Design review of a minibinder against a carboxymuconolactone decarboxylase-like protein

The binder covers a helical, largely hydrophobic surface on its target, a carboxymuconolactone decarboxylase-like domain-containing protein from Bacillaceae. Methionine, leucine and phenylalanine side chains share this surface with glutamines, serines and lysines.

Target sequence: MKEAKDQGWALVAKLMKEEENLAVESGENGYTGLNGKFLTLLSIAVFVTNGDERALRQQFEAALLSGISVQEMMEAIQHCALLNGFPPSLKAMSLLKEVVDDQ

Starting binder, 86 residues: SSSMSSLIEFDEDNEEENAEDLAEWFRDRGVDAEVVITEDGEYAVEIVDEAGDNMVDAALELHEEHPNMIPFFSYEDGTFNIEIRI

Predicted complex (target, then binder):
């Protein structure tokens, strides 16, 4: 029997390829259980966690244009502090304020 | 009054003084900070609508010295706030 891990990675790779094609054609991700708002907040949490400030700034800007509120993004940042500790979330809050002030 | 370069994590006998010393420590670093009393009646330091490099650098330095301090973030009426409990 093949290992479930090998099958899992193959499925992930297939889904990522199919999602990329759907995004090009429709601008949608093709997920059935997650909407664009949850995916955006999830992406924010990932970029807070790994400290990718360029990606985080771009994501904050895109989130505002799509109608995600500053309060919702602050709640995500606060939740990241519970999981990651203070420093990544402090930097994320500072960057979010800078983005908001530039609007 | 005194330097807070080596802050004590928790001191029930000196809570108000600790908060005043911490607020002064932030103010010495260019961060406008004030002592507040929380809903639970505890002393804390509140930083209102400051997220520039001075605030970030000071808060990271504080965290290095006292990693158990847990900040409380909020966004209220267009302002970004931090509350730091002693």

At the start, binder Phe73, Tyr75, Phe80 and Ile82 project from the fourth and fifth strands onto the target. The binder's second helix covers target Phe86, Pro87 and Leu90, and a loop carrying Asp49 and Ala51 meets target Ser94 and Lys97. All structures and effects described here are computed, not measured. Each design is compared with its parent, the best design so far, and all replacements are in the binder.

The first design has arginine in place of Ala51, valine in place of Pro71 and leucine in place of Phe80, and is predicted to bind far more weakly. In the parent, Ala51 touches target Ser94 and Lys97, Pro71 meets target Phe86, and Phe80 lies among target Val70, Met74, Leu96, Lys97 and Val100. The variant has no reliable modelled position, and the loss cannot be assigned to any one replacement.

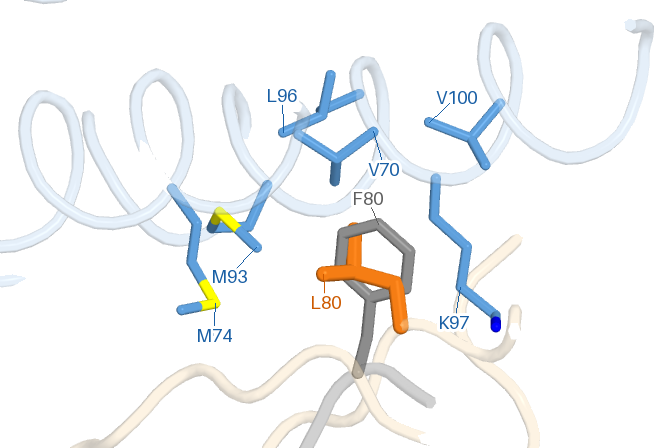
Leucine in place of Phe80 near target Val70, Met74, Leu96 and Val100, with the old side chain gray, the new one orange and target residues blue. Dashes in these pictures mark polar contacts in a single prediction; the description keeps to bonds found in a majority of the models.

With aspartate in place of Ala51, predicted affinity declines. The alanine rests against target Ser94 and Lys97, and its backbone hydrogen bonds to that serine. A carboxylate might seem a good partner for the lysine, but it may be costly to strip of water in this close fit. The complex is too uncertain to confirm that.

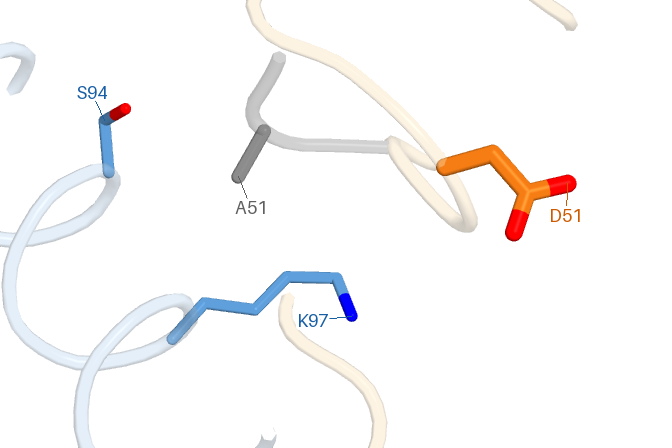
Aspartate in place of Ala51, overlaid on the parent's pose beside target Ser94 and Lys97.

Methionine in place of Phe80 hurts predicted binding. The parent's ring occupies the hydrophobic patch around target Val70, Met74, Leu96 and Val100, while the methionine's contacts cannot be established. Both are nonpolar, so the ring's breadth and rigidity probably matter.

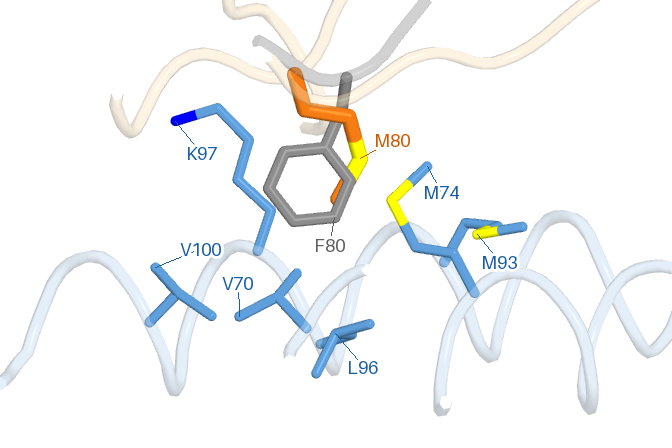
Methionine in place of Phe80, with target Val70, Met74, Met93, Leu96, Lys97 and Val100.

Serine in place of Tyr75 gives what is expected to be a far looser binder than the parent. Tyrosine covers target Val70 and Met74, which binder Phe80 also touches. No dependable complex emerges, but a small polar side chain would plausibly leave that nonpolar surface uncovered.

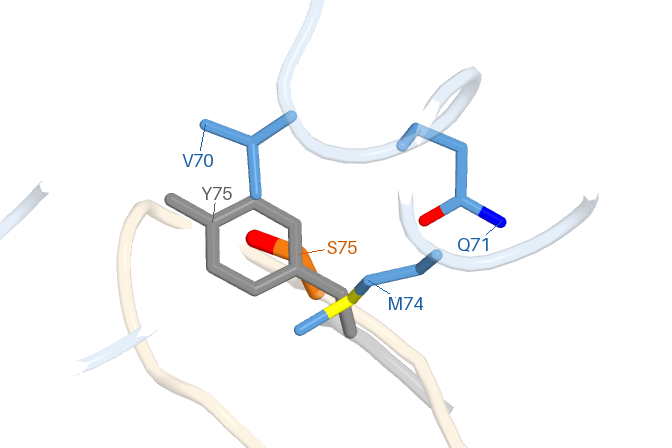
Serine in place of Tyr75, with target Val70, Gln71 and Met74.

The prediction places proline in place of Asp49 below the parent. Aspartate forms a salt bridge with target Lys97. Proline removes the charge and restricts the loop's backbone, and without a trustworthy structure either remains a possible cause.

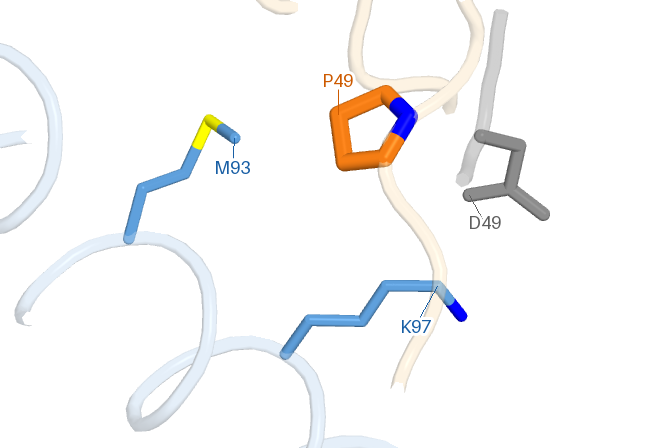
Proline in place of Asp49, overlaid on the parent's pose near target Met93 and Lys97.

Leucine in place of Ala51, phenylalanine in place of Leu60 and arginine in place of Ile82 are together predicted to weaken binding greatly. Besides the loop, they alter sites that touch target Pro87 and Leu90 (Leu60) and target Met93 (Ile82). A charge against that methionine is a reasonable suspect, but the new contacts are uncertain and the arginine is not tested alone.

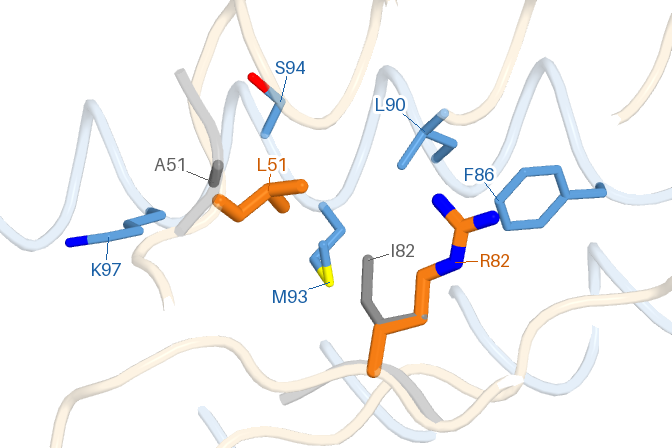
Leucine in place of Ala51 and arginine in place of Ile82, overlaid on the parent's pose near target Leu90, Met93, Ser94 and Lys97.

With leucine in place of Val56, phenylalanine in place of His63 and methionine in place of Phe73, predicted affinity stays about level. Leu56 keeps target Leu90 and adds Lys91, while Phe63 keeps target Phe86 and Pro87 and adds Gly85. Met73 retains the backbone hydrogen bond to target Gln78 and contact with Phe86, Ser89 and Met93, but no longer reaches target Met74, Ile77 or Leu90. Elsewhere, binder Pro71 gains a backbone hydrogen bond to target Gln78, binder Asp49 loses its salt bridge, and binder Leu60 leaves target Leu90. Gains may be offsetting losses, and the parent is retained.

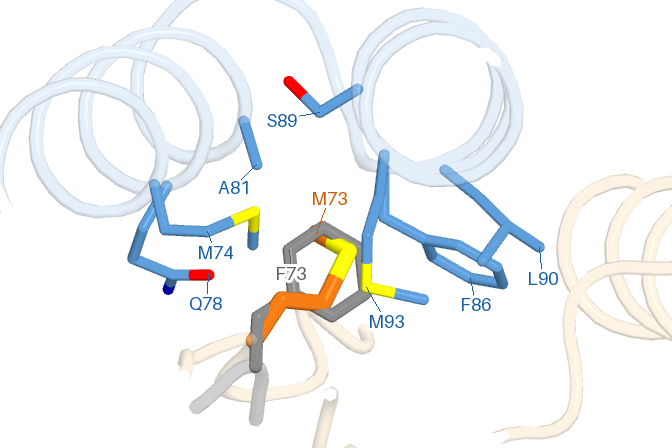
Methionine in place of Phe73, with target Met74, Gln78, Phe86, Ser89, Leu90 and Met93.

Asparagine in place of Phe73 is detrimental to modelled binding. The phenylalanine sits centrally, among target Met74, Ile77, Gln78, Phe86, Ser89, Leu90 and Met93. The variant cannot be placed with confidence, but a short polar amide is probably a poor filler for this mostly nonpolar pocket.

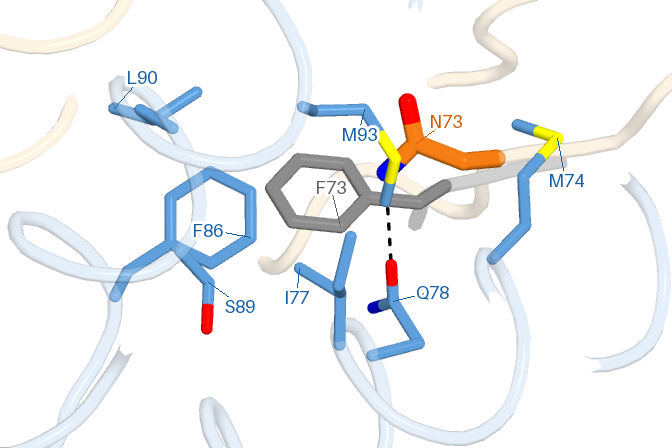
Asparagine in place of Phe73, with target Met74, Ile77, Gln78, Phe86 and Met93.

Tyrosine in place of Phe73 yields a binder expected to hold less tightly than the parent. It adds only a hydroxyl to the ring in that same pocket. The hydroxyl may lack room or a hydrogen bond partner, though no reliable structure shows which.

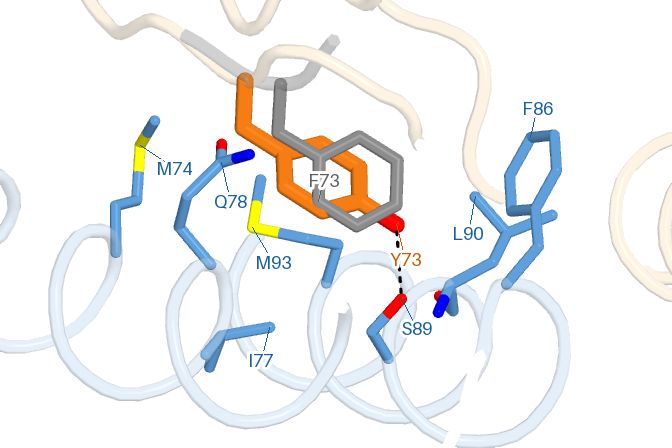
Tyrosine in place of Phe73, with target Ile77, Gln78, Phe86, Ser89 and Met93.

A design with threonine in place of Ala51, tryptophan in place of His63 and aspartate in place of Phe80 ranks far below the parent in predicted binding. His63 normally lies against target Phe86 and Pro87, and Phe80 in the patch around target Leu96. Burying a carboxylate in that patch is probably costly, but the new contacts are unresolved and the other replacements may contribute.

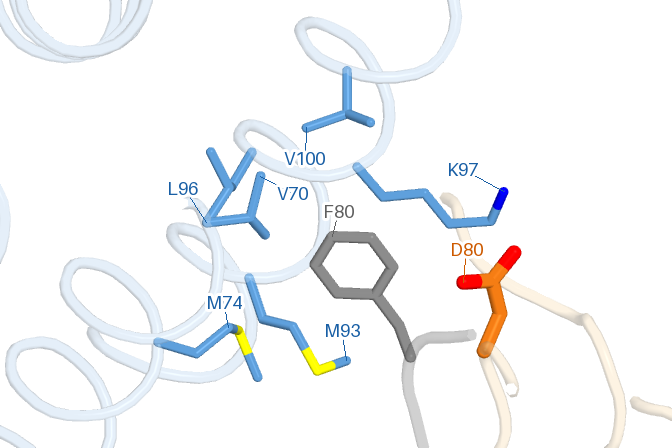
Aspartate in place of Phe80, overlaid on the parent's pose near target Val70, Met74, Leu96 and Val100.

Leucine in place of Ala59 is predicted to strengthen binding, and this design becomes the parent. Both side chains touch target Phe86 and Leu90, so the larger one probably fills the space between the helix and these hydrophobic residues more completely. Nearby, the backbone hydrogen bond to target Ser94 passes from binder Ala51 to Gly52, and binder Met55 moves from target Leu90 to Ser94.

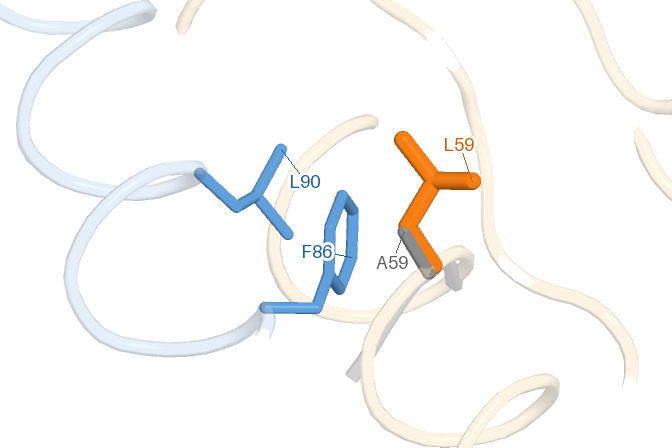
Leucine in place of Ala59, with target Phe86 and Leu90.

With glycine in place of Ile47, predicted affinity falls sharply. This third-strand isoleucine has no consistent contact with the target, and the variant has no reliable placement, so contacts do not explain the result. Glycine may destabilize the strand and the fold that supports the interface.

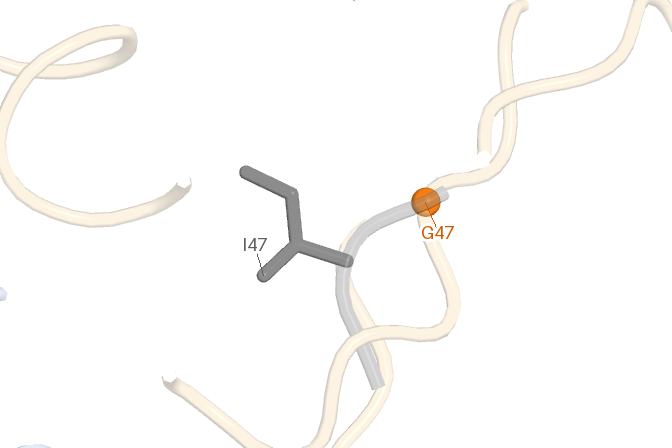
Glycine in place of Ile47, with no target residue close enough to draw.

Lysine in place of Asp49 badly hurts predicted binding. The parent's aspartate both touches target Lys97 and forms a salt bridge with it. Reversing the charge probably turns attraction into repulsion, although the resulting geometry is uncertain.

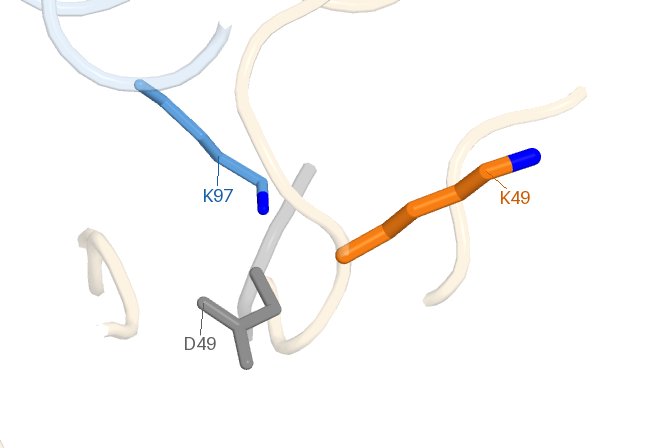
Lysine in place of Asp49, overlaid on the parent's pose beside target Lys97.

Aspartate in place of Ala51, now alongside Leu59, makes a binder expected to be looser than its parent. Where alanine rests on target Ser94 and Lys97, aspartate only grazes the lysine. Binder Gly52 and Met55 lose their contacts with target Ser94, and binder Asp49 no longer packs against target Lys97. This suggests that the loop cannot hold aspartate while staying seated on the target.

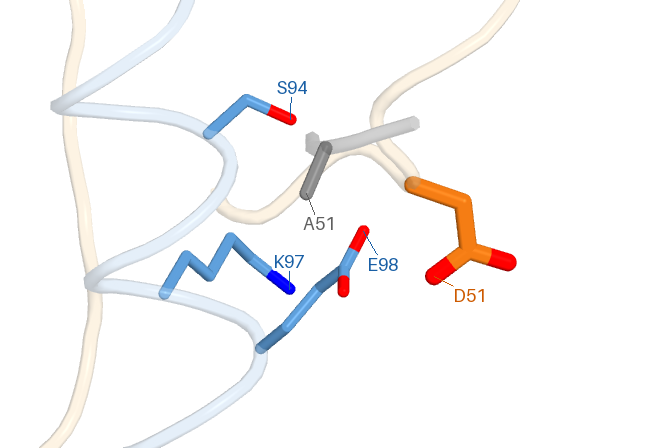
Aspartate in place of Ala51, with target Ser94, Lys97 and Glu98.

Alanine in place of Leu60 falls below the parent in computed binding. Leucine spans target Pro87 and Leu90, whereas alanine scarcely reaches Leu90. Binder Met55 regains contact with target Leu90, and binder Phe73 loses its packing against target Gln78. The helix appears to need a longer side chain here to cover the surface.

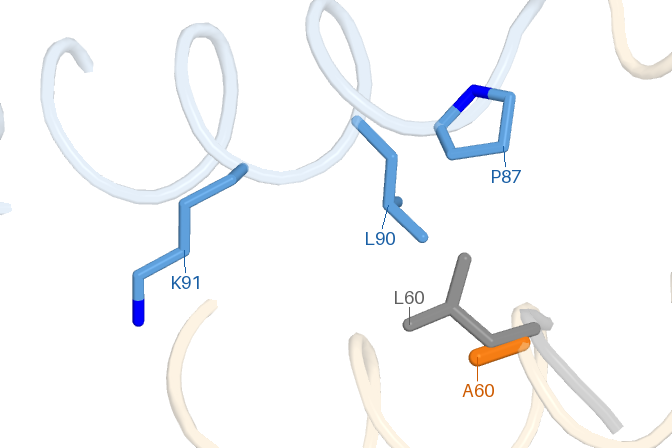
Alanine in place of Leu60, with target Pro87, Leu90 and Lys91.

Tyrosine in place of Glu9, lysine in place of Glu50 and aspartate in place of Ala51 are together predicted to strengthen binding greatly, and all three are carried forward. None of the new side chains makes steady contact with the target. Glu9 had none to lose, but Glu50 brushed target Lys97, and Ala51 lay against target Ser94 and Lys97. The salt bridge from binder Asp49 and the hydrogen bond from binder Gly52 also disappear. Instead, binder Ser2 settles against target Lys97 and makes backbone hydrogen bonds to it and to target Asp101.

The binder's N-terminus thus seems to take over this edge from the loop, which could explain why Asp51 is tolerated here despite being unfavorable alone. No single replacement can be credited with the gain.

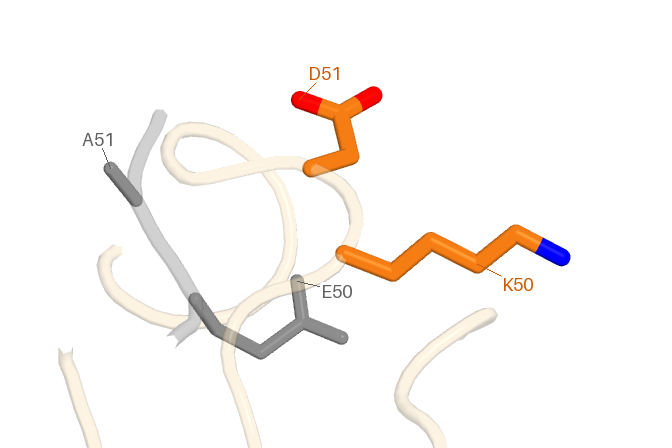
Aspartate in place of Ala51 and lysine in place of Glu50, with the earlier binder overlaid on the new pose and no target residue close enough to draw.

With aspartate in place of Glu15, predicted affinity is essentially unchanged, and the parent stays. Neither side chain consistently touches the target from this loop, and the charge is preserved.

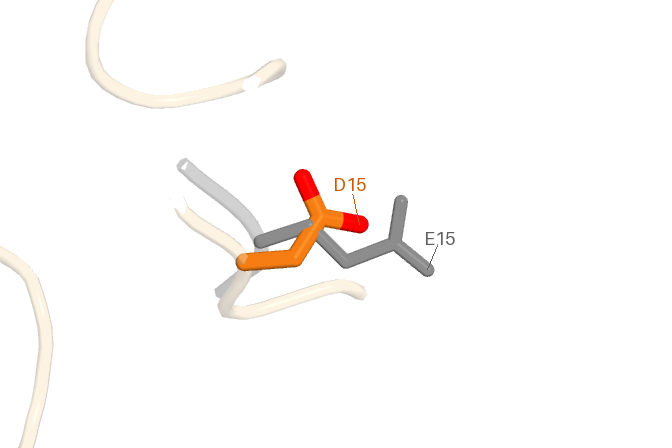
Aspartate in place of Glu15, with no target residue near enough to show.

The best design overall carries Tyr9, Lys50, Asp51 and Leu59. It is predicted to bind far better than the start, with a confidently modelled interface.

Final sequence: SSSMSSLIYFDEDNEEENAEDLAEWFRDRGVDAEVVITEDGEYAVEIVDKDGDNMVDALLELHEEHPNMIPFFSYEDGTFNIEIRI

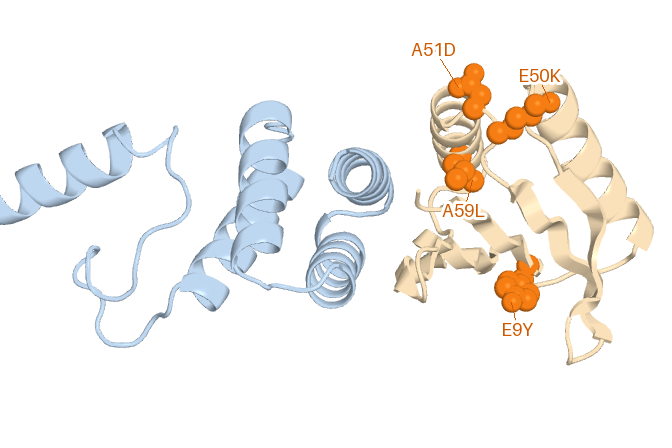
The whole final complex, with the target pale blue, the binder pale orange and side chains that differ from the start as orange spheres.

The predictions favor a hydrophobic center built on aromatic side chains from the binder's strands. Phe73 fills the pocket lined by target Met74, Ile77, Phe86 and Met93, Phe80 covers the patch around target Leu96 and Val100, and Tyr75 lies over target Val70 and Met74. On the binder's helix, they favor leucine over alanine at positions 59 and 60, against target Phe86, Pro87 and Leu90. Backbone hydrogen bonds complete the final interface, from binder Pro71 and Phe73 to target Gln78, and from binder Tyr75 to target Gln71. The edge at target Lys97 can be met by either the loop or the N-terminus, and the best design uses binder Ser2 and Met4.

The predictions argue against asparagine or tyrosine at binder position 73, serine at 75, methionine at 80 and glycine at 47. While the loop rests on the target, they also disfavor proline or lysine at 49 and aspartate alone at 51. Those loop preferences deserve a fresh check whenever the modelled contacts shift.